# Nanobody design against a DUF4287 domain-containing protein

Target, a DUF4287 domain-containing protein from the Terrabacteria group: MAKSKAGSRSIKEETVKAKTGKGWDEWFSILDQWDVKEQGHTKTAAYLRSQYALSPWWSQAVTARYEWEHGLKQAESD

Starting nanobody, numbered sequentially along the chain: QVQLVESGGGLVQTGDSLRLSCAASGRTSNIIMMGWFRQAPGKERELVAAIASSDGKEYYADFAKGRFTISRDNAKNMLYLRMSSLKPEDTAVYYCAAKRISRRGGEVELHEYWGQGTQVTVSS

A model of the two together, with the target as the first chain:
């Protein structure tokens, strides 16, 4: 039996696909056509919610991941 | 990493109010979203409410609109859920959750953090 869900979980390709129906590469292809740099974070997250029915929880995650992967936000190194 | 500890659950009666708290500690920079989820017996975990770090926008599930309020105290690293007009169908374990983004060794990483949960039981 899995533990009581407390703790940390890395979000990998299989997880995003299970929760959203698409993997990272597919989401990035969609956002490449959207022009995230021009639209900005808020409009991008809203686009994902309205056009792809993503929950707020996942639309923020997909948007942020895209921005950090594509140099649109500076990331803190760990 | 990030530790999340919920408190404030308990047994209440229909119509009561209750405030849940979640204390966040550890590496709390670059949290992009925090929220409350709940899971009733035999059901899937579902989002109750969330707040985005980018613009502070609040999102509520349909069942929560007008009854529940999410809020965040950034100075104290606290997340709150005020629940009013509670109904037996609100009975569930309530979980605090956060998504954090970071870069490690050049790689962008996205992580979810979950608390242990706090039981809310609403009697007739």
């Amino acid at each position: 039996m899995a533990k009581s869900k407390a703790g940390s979980r890395s979000i990998k390709e299989e997880t995003v696909k299970a929760k959203t129906g698409k993997g990272w590469d597919e989401w990035f292809s969609i956002l490449d056509q959207w022009d995230v740099k021009e639209q900005g974070h808020t409009k991008t997250a809203a686009y994902l919610r309205s056009q792809y029915a993503l929950s707020p929880w996942w639309s923020q995650a997909v948007t942020a991941r895209y921005e950090w992967e594509h140099g649109l936000k500076q990331a803190e190194s760990d | 990493q990030v530790q999340l500890v919920e408190s404030g659950g308990g047994l209440v009666q229909t119509g009561d109010s209750l405030r849940l708290s979640c204390a966040a500690s550890g590496r709390t920079s670059n949290i992009i979203m925090m929220g409350w989820f709940r899971q009733a017996p035999g059901k899937e975990r579902e989002l109750v409410a969330a707040i985005a770090s980018s613009d502070g926008k609040e999102y509520y599930a349909d069942f929560a609109k007008g009854r529940f309020t999410i809020s965040r105290d950034n100075a104290k690293n606290m997340l709150y859920l005020r629940m009013s007009s509670l109904k037996p169908e609100d009975t569930a374990v309530y979980y605090c959750a956060a998504k954090r983004i970071s870069r490690r060794g050049g790689e962008v990483e996205l992580h979810e953090y979950w608390g242990q949960g706090t039981q809310v039981t609403v009697s007739s």

All structures and binding effects described here were computed, not measured.

## Round 1: Arg103Ile + Glu112Trp

Predicted binding was far weaker, and the starting design remained the current lead. In CDR3, Arg103 had hydrogen-bonded to the backbone of target Trp68, while Glu112 had formed a salt bridge with target Arg9 and a hydrogen bond with target Trp57. Hydrophobic replacements probably sacrificed these polar links, but the variant could not be placed reliably.

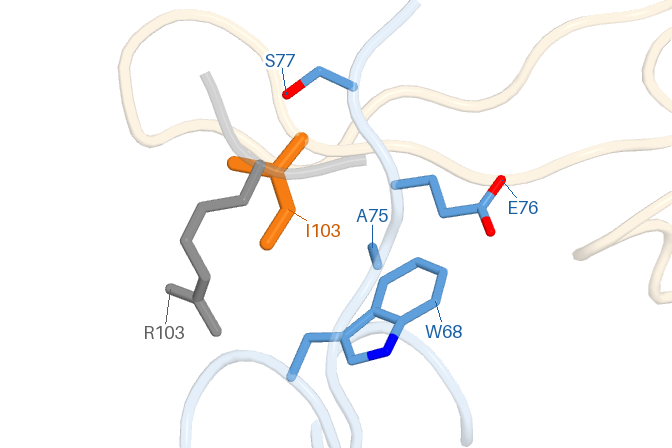
Arg103Ile near target Trp68 and Ala75, with the old side chain gray, the new one orange and target residues blue. Dashes in these pictures mark polar contacts in a single prediction; the text follows the consensus of the predictions, so the two can differ.

## Round 2: Lys99Phe + Arg100Gly

This CDR3 pair was superior by the score and became the current lead. Phe99 kept the lysine's contacts with target Trp57, Trp58 and Ala61, plausibly suiting that hydrophobic surface better without a charge. The gain came although Gly100 gave up the salt bridge to target Asp78, as did the binder's Arg27.

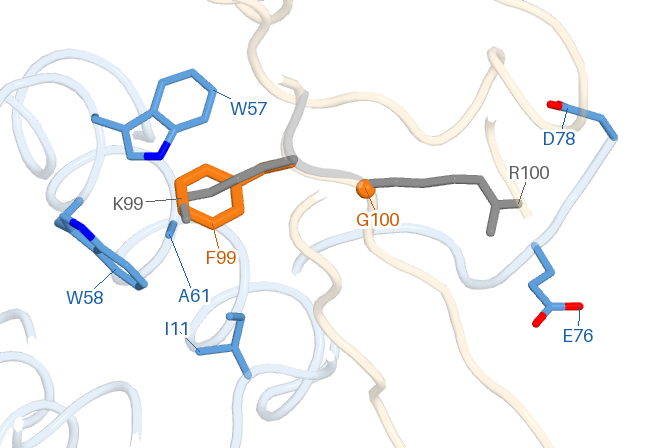
Lys99Phe + Arg100Gly with target Trp57, Trp58, Ala61 and Asp78.

## Round 3: Lys57Glu + Val108Tyr + Leu110Met

The variant was far inferior by the score and was dropped. In CDR2, Glu57 removed a positive charge near target Arg49 but only grazed target Thr42. In CDR3, Met110 retained the leucine's contacts, whereas Tyr108 exchanged target Arg65 and Glu69 for Ala75. Binder Arg103 also lost its bond to target Trp68, suggesting that the larger ring disturbed the loop.

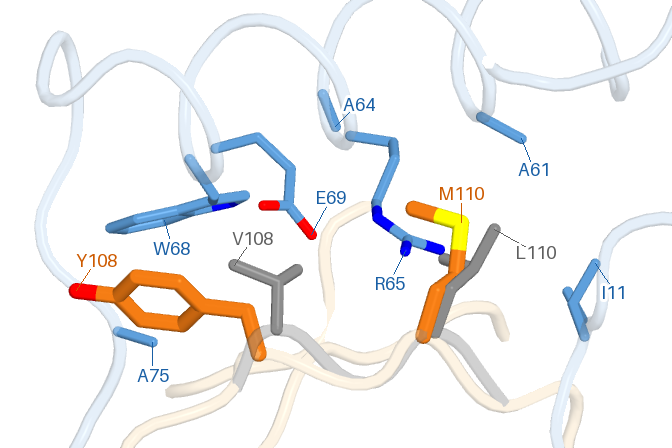
Leu110Met + Val108Tyr with target Ile11, Arg65, Trp68 and Glu69.

## Round 4: Met33Phe + His111Tyr

Predicted binding fell sharply, so neither edit was kept. Phe33 in CDR1 still met target Pro56, Trp57 and Gln60, and Tyr111 in CDR3 still met target Ser10. However, binder Ile32 and Ala52 lost contact with target Ala64 and Gln60, respectively, perhaps displaced by the rigid ring at 33.

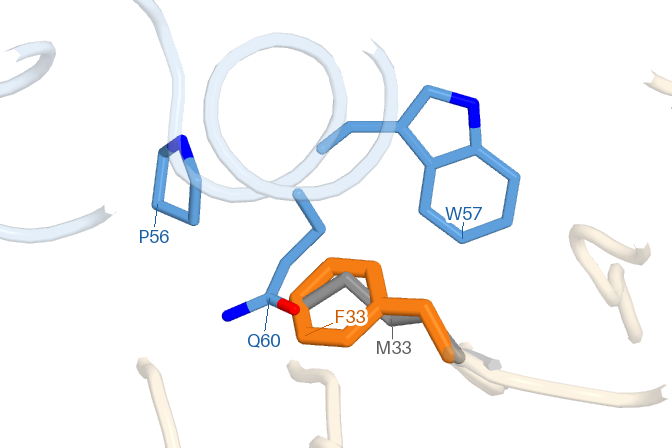
Met33Phe beside target Pro56, Trp57 and Gln60.

## Round 5: Lys57Ile + Gly100Arg

Predicted binding was stronger, making this the current lead. Ile57 scarcely reached target Thr42 but removed the like charge near target Arg49, while Arg100 restored the salt bridge to target Asp78. Either electrostatic change could have helped, outweighing the loss of backbone bonds from binder Glu112 and Trp114 to the target's Gly7–Ser10 strand.

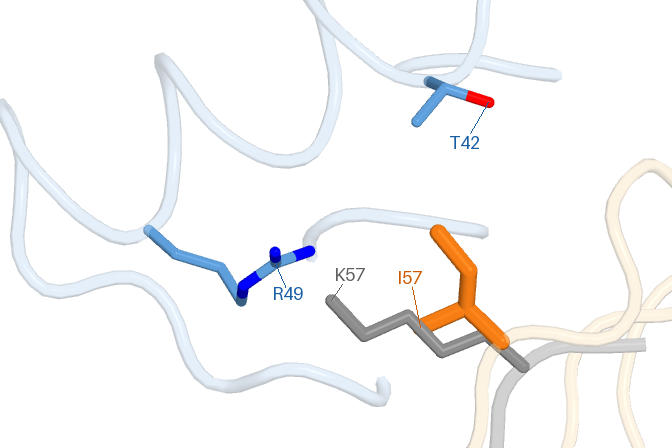
Lys57Ile near target Thr42 and Arg49.

## Round 6: Met33Ile + Phe99Met + His111Asp

These edits were superior by the score and were all carried forward. Ile33 kept contact with target Trp57 and Gln60. Met99 held target Ile11, Trp57 and Ala61 but left Trp58. Asp111 lost the histidine's bond to the backbone of target Ser10, although its charge may have suited nearby target Arg9. Binder Glu112 regained its backbone pairing with that arginine. No edit could be credited individually.

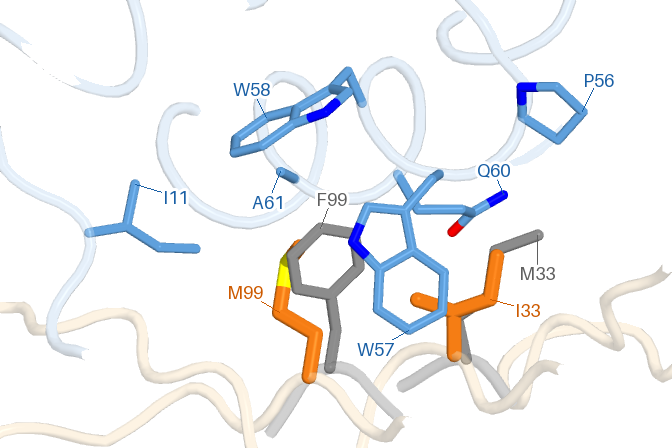
Phe99Met + Met33Ile with target Ile11, Trp57, Gln60 and Ala61.

## Round 7: Ile32His + Gly35Leu + Met99Phe

Far inferior by the score, this variant was discarded, and its binding mode was uncertain. In CDR1, Ile32 had rested against target Gln60 and Ala64, and Gly35 had lain close to target Trp57. Since earlier leads had accommodated Phe99, polarity at 32 or crowding at 35 seemed likelier causes.

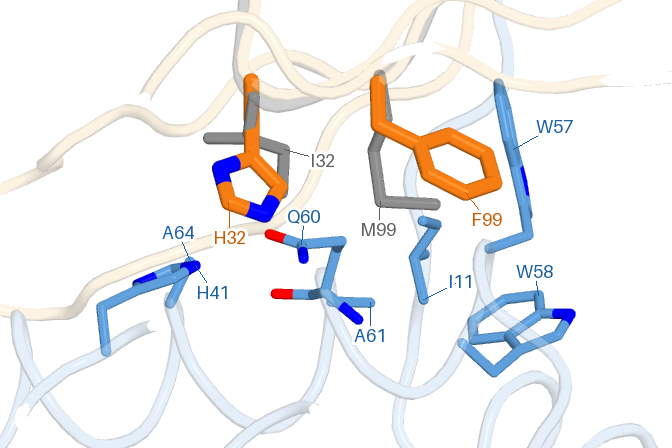
Ile32His + Met99Phe, overlaid on the earlier design's pose, with target Trp57, Gln60 and Ala64.

## Round 8: Ile33Arg + Ser54Val

Predicted binding was much weaker, and the current lead stood. Arg33 kept the contacts with target Trp57 and Gln60 and added a hydrogen bond to the backbone of target Pro56. Val54 in CDR2 touched target His41, as serine had. The contacts did not explain the decline, though burying a charge at 33 may have been costly.

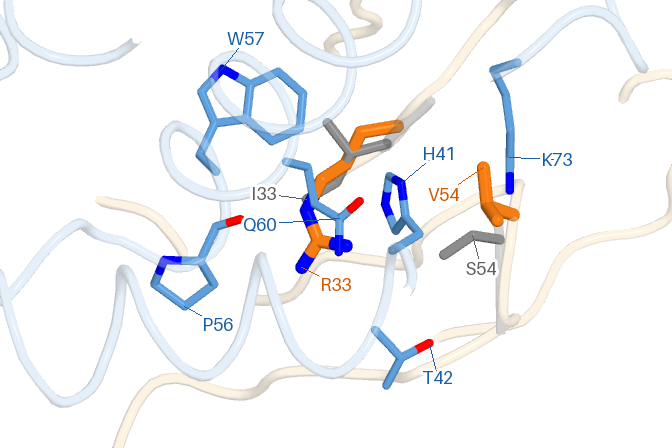
Ile33Arg + Ser54Val with target His41, Pro56, Trp57 and Gln60.

## Round 9: Leu110Phe + Glu112Asp

The pair was rejected as far inferior by the score. Phe110 occupied the leucine's site among target Ile11, Trp24, Ala61 and Arg65. The shorter Asp112 made a salt bridge with target Arg9 but lost the hydrogen bond to target Trp57. Insufficient reach at 112 or excess bulk at 110 could have been responsible.

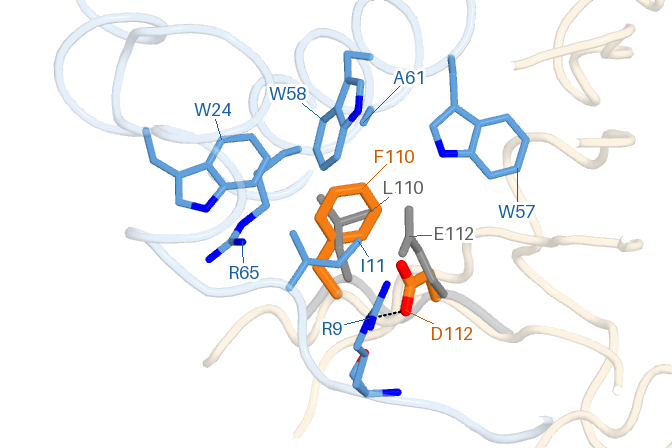
Leu110Phe + Glu112Asp with target Arg9, Ile11, Trp24 and Trp57.

## Round 10: Arg27Lys + Asp55Gly

Predicted binding was essentially unchanged, so the current lead stayed. Lys27 in CDR1 lost the salt bridge to target Asp78, and Gly55 in CDR2 lost the hydrogen bond to target Thr42. Both links appeared dispensable, perhaps because water competes well for such polar groups.

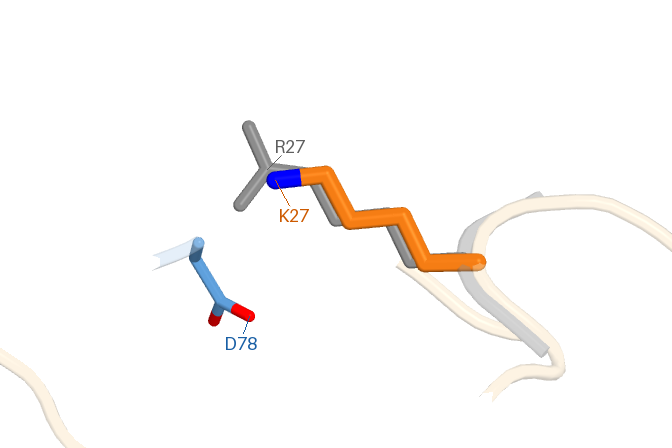
Arg27Lys near target Asp78.

## Round 11: Arg27Asn + Ser102Asn

The variant was about level by the score and was not adopted. Asn27 made no lasting contact, while Asn102 in CDR3 settled against target Asp78, which serine had only brushed. Again, the salt bridge from binder Arg27 seemed to matter little.

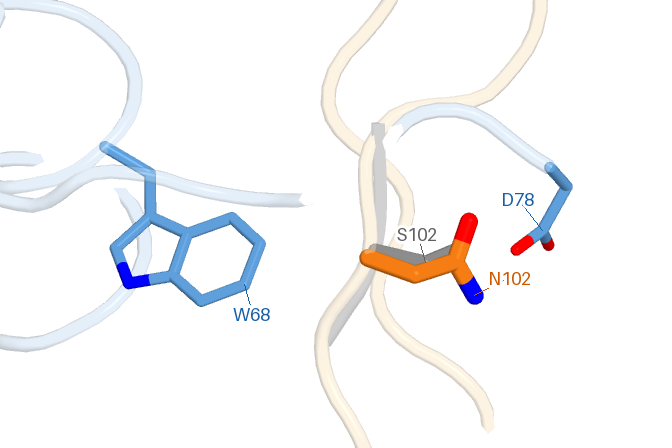
Ser102Asn near target Trp68 and Asp78.

## Round 12: Ile32Asn + Glu112Tyr

Much weaker predicted binding ruled this pair out. Asn32 still touched target Ala64 but replaced packing against target Gln60 with a bond to its backbone. Tyr112 kept the backbone pairing with target Arg9, yet lay against target Trp57 without hydrogen-bonding to it. New polar contacts elsewhere apparently could not make up for the lost hydrophobic side chain or carboxylate.

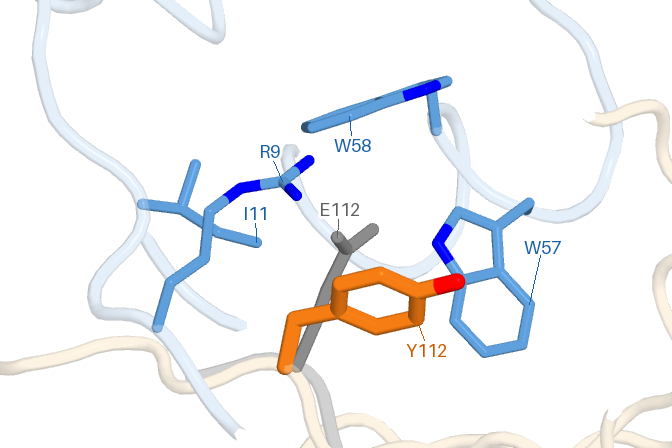
Glu112Tyr with target Arg9, Ile11 and Trp57.

## Round 13: Gly35Ser + Ser102Gly + Tyr113Phe

Predicted binding hardly moved, and the current lead was retained. Ser35 added contact with target Trp57, and Gly102 stayed at the margin of target Trp68 and Asp78. Phe113 in CDR3 met target Ser8 just as tyrosine had, suggesting that the hydroxyl was unnecessary.

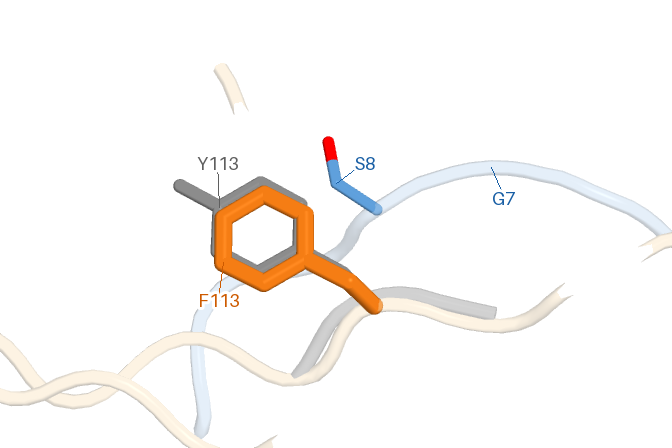
Tyr113Phe beside target Gly7 and Ser8.

## Round 14: Glu58Arg + Met99Pro

This variant was greatly inferior by the score and was set aside. Position 58 in CDR2 had no persistent target contact before or after. Pro99 kept target Trp57 but lost Ile11 and Ala61. A short side chain and constrained backbone at 99 offered the likelier explanation, although the charge reversal could have contributed.

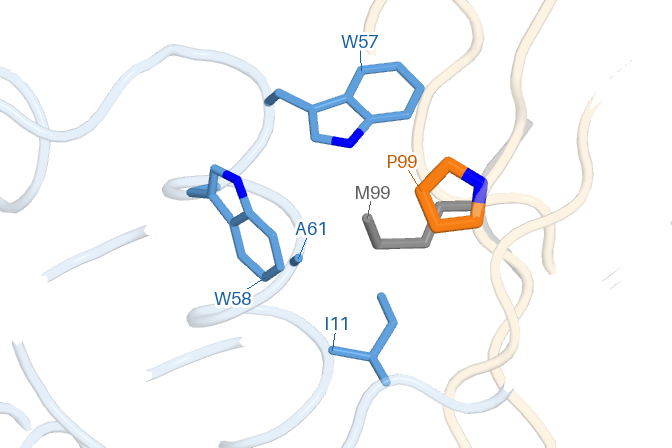
Met99Pro with target Ile11, Trp57 and Ala61.

## Round 15: Arg27Lys + Glu112Lys

Predicted binding weakened greatly, and the edits were dropped. Lys27 again lost its hold on target Asp78, a change tolerated in round 10. That pointed to Lys112, which lost the contacts with target Ile11 and Trp57 and the backbone pairing with target Arg9, probably repelled by the arginine.

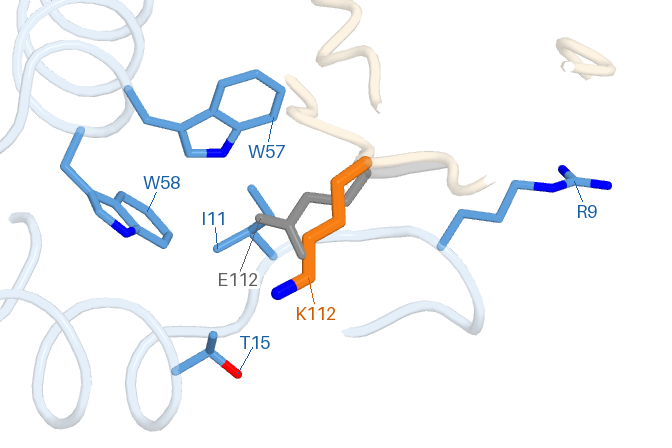
Glu112Lys with target Arg9, Ile11 and Trp57.

## Round 16: Asp55Ala + Tyr59His + Val108Ile

The result was comparable by the score, leaving the current lead in place. In CDR2, Ala55 lost the bond to target Thr42, and His59 lost the bond to target Arg49 while still touching it and Pro56. Ile108 preserved the valine's contacts with target Arg65, Trp68 and Glu69, consistent with a site suited to branched aliphatic residues.

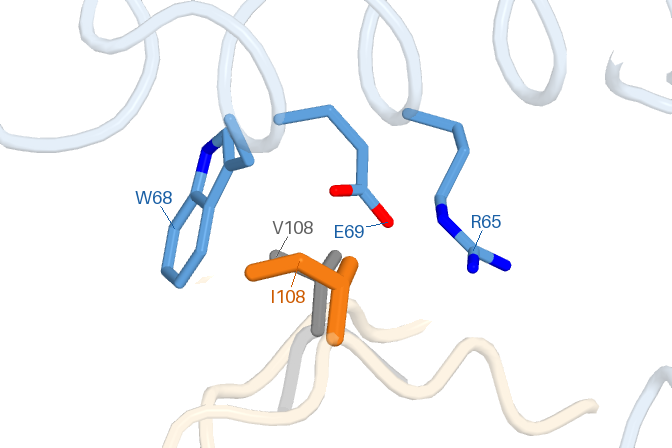
Val108Ile against target Arg65, Trp68 and Glu69.

## Round 17: Ile57Lys + Met99Ala

Predicted binding was weaker, so the pair was not kept. Lys57 returned a positive charge to the vicinity of target Arg49, and Ala99 touched target Trp57 without reaching Ile11 or Ala61. Repulsion and lost packing were both plausible causes.

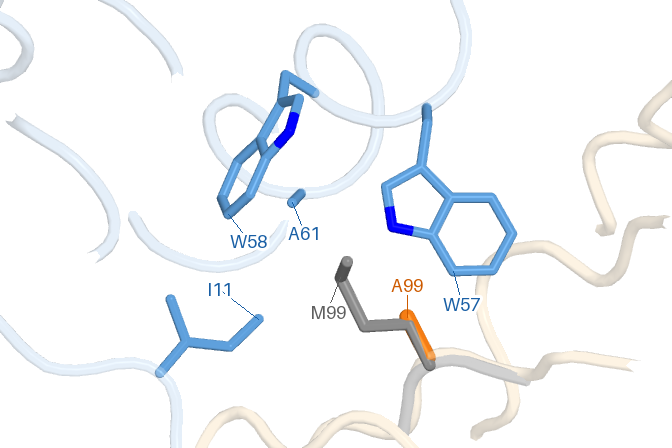
Met99Ala with target Ile11, Trp57 and Ala61.

## The final design and the target's preferences

The best design came from round 6 and differed from the start by Met33Ile + Lys57Ile + Lys99Met + His111Asp. Its predicted binding was far stronger, and its interface was modelled with confidence.

Final sequence: QVQLVESGGGLVQTGDSLRLSCAASGRTSNIIIMGWFRQAPGKERELVAAIASSDGIEYYADFAKGRFTISRDNAKNMLYLRMSSLKPEDTAVYYCAAMRISRRGGEVELDEYWGQGTQVTVSS

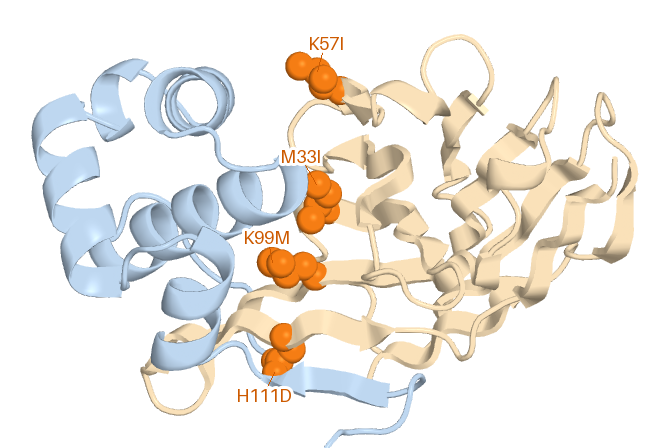
The final complex, with the target pale blue, the binder pale orange and side chains that differ from the start as orange spheres.

Because edits always came in groups, preferences at single positions remained inferences. The predictions favored hydrophobic coverage of the target helix running from Trp57 to Trp68: isoleucine at binder positions 32 and 33, methionine or phenylalanine at 99, valine or isoleucine at 108, and leucine at 110. They also favored keeping binder Glu112, which paired with the backbone of target Arg9 and hydrogen-bonded to target Trp57. Every variant replacing it was far inferior by the score. An uncharged residue at 57 appeared to suit the region near target Arg49.

Binder positions 27, 55, 59, 102 and 113 tolerated the substitutions tried, as did 35 with serine. The predictions argued against polar residues at 32, arginine at 33, leucine at 35, proline or alanine at 99, and aromatic rings at 33, 108 or 110.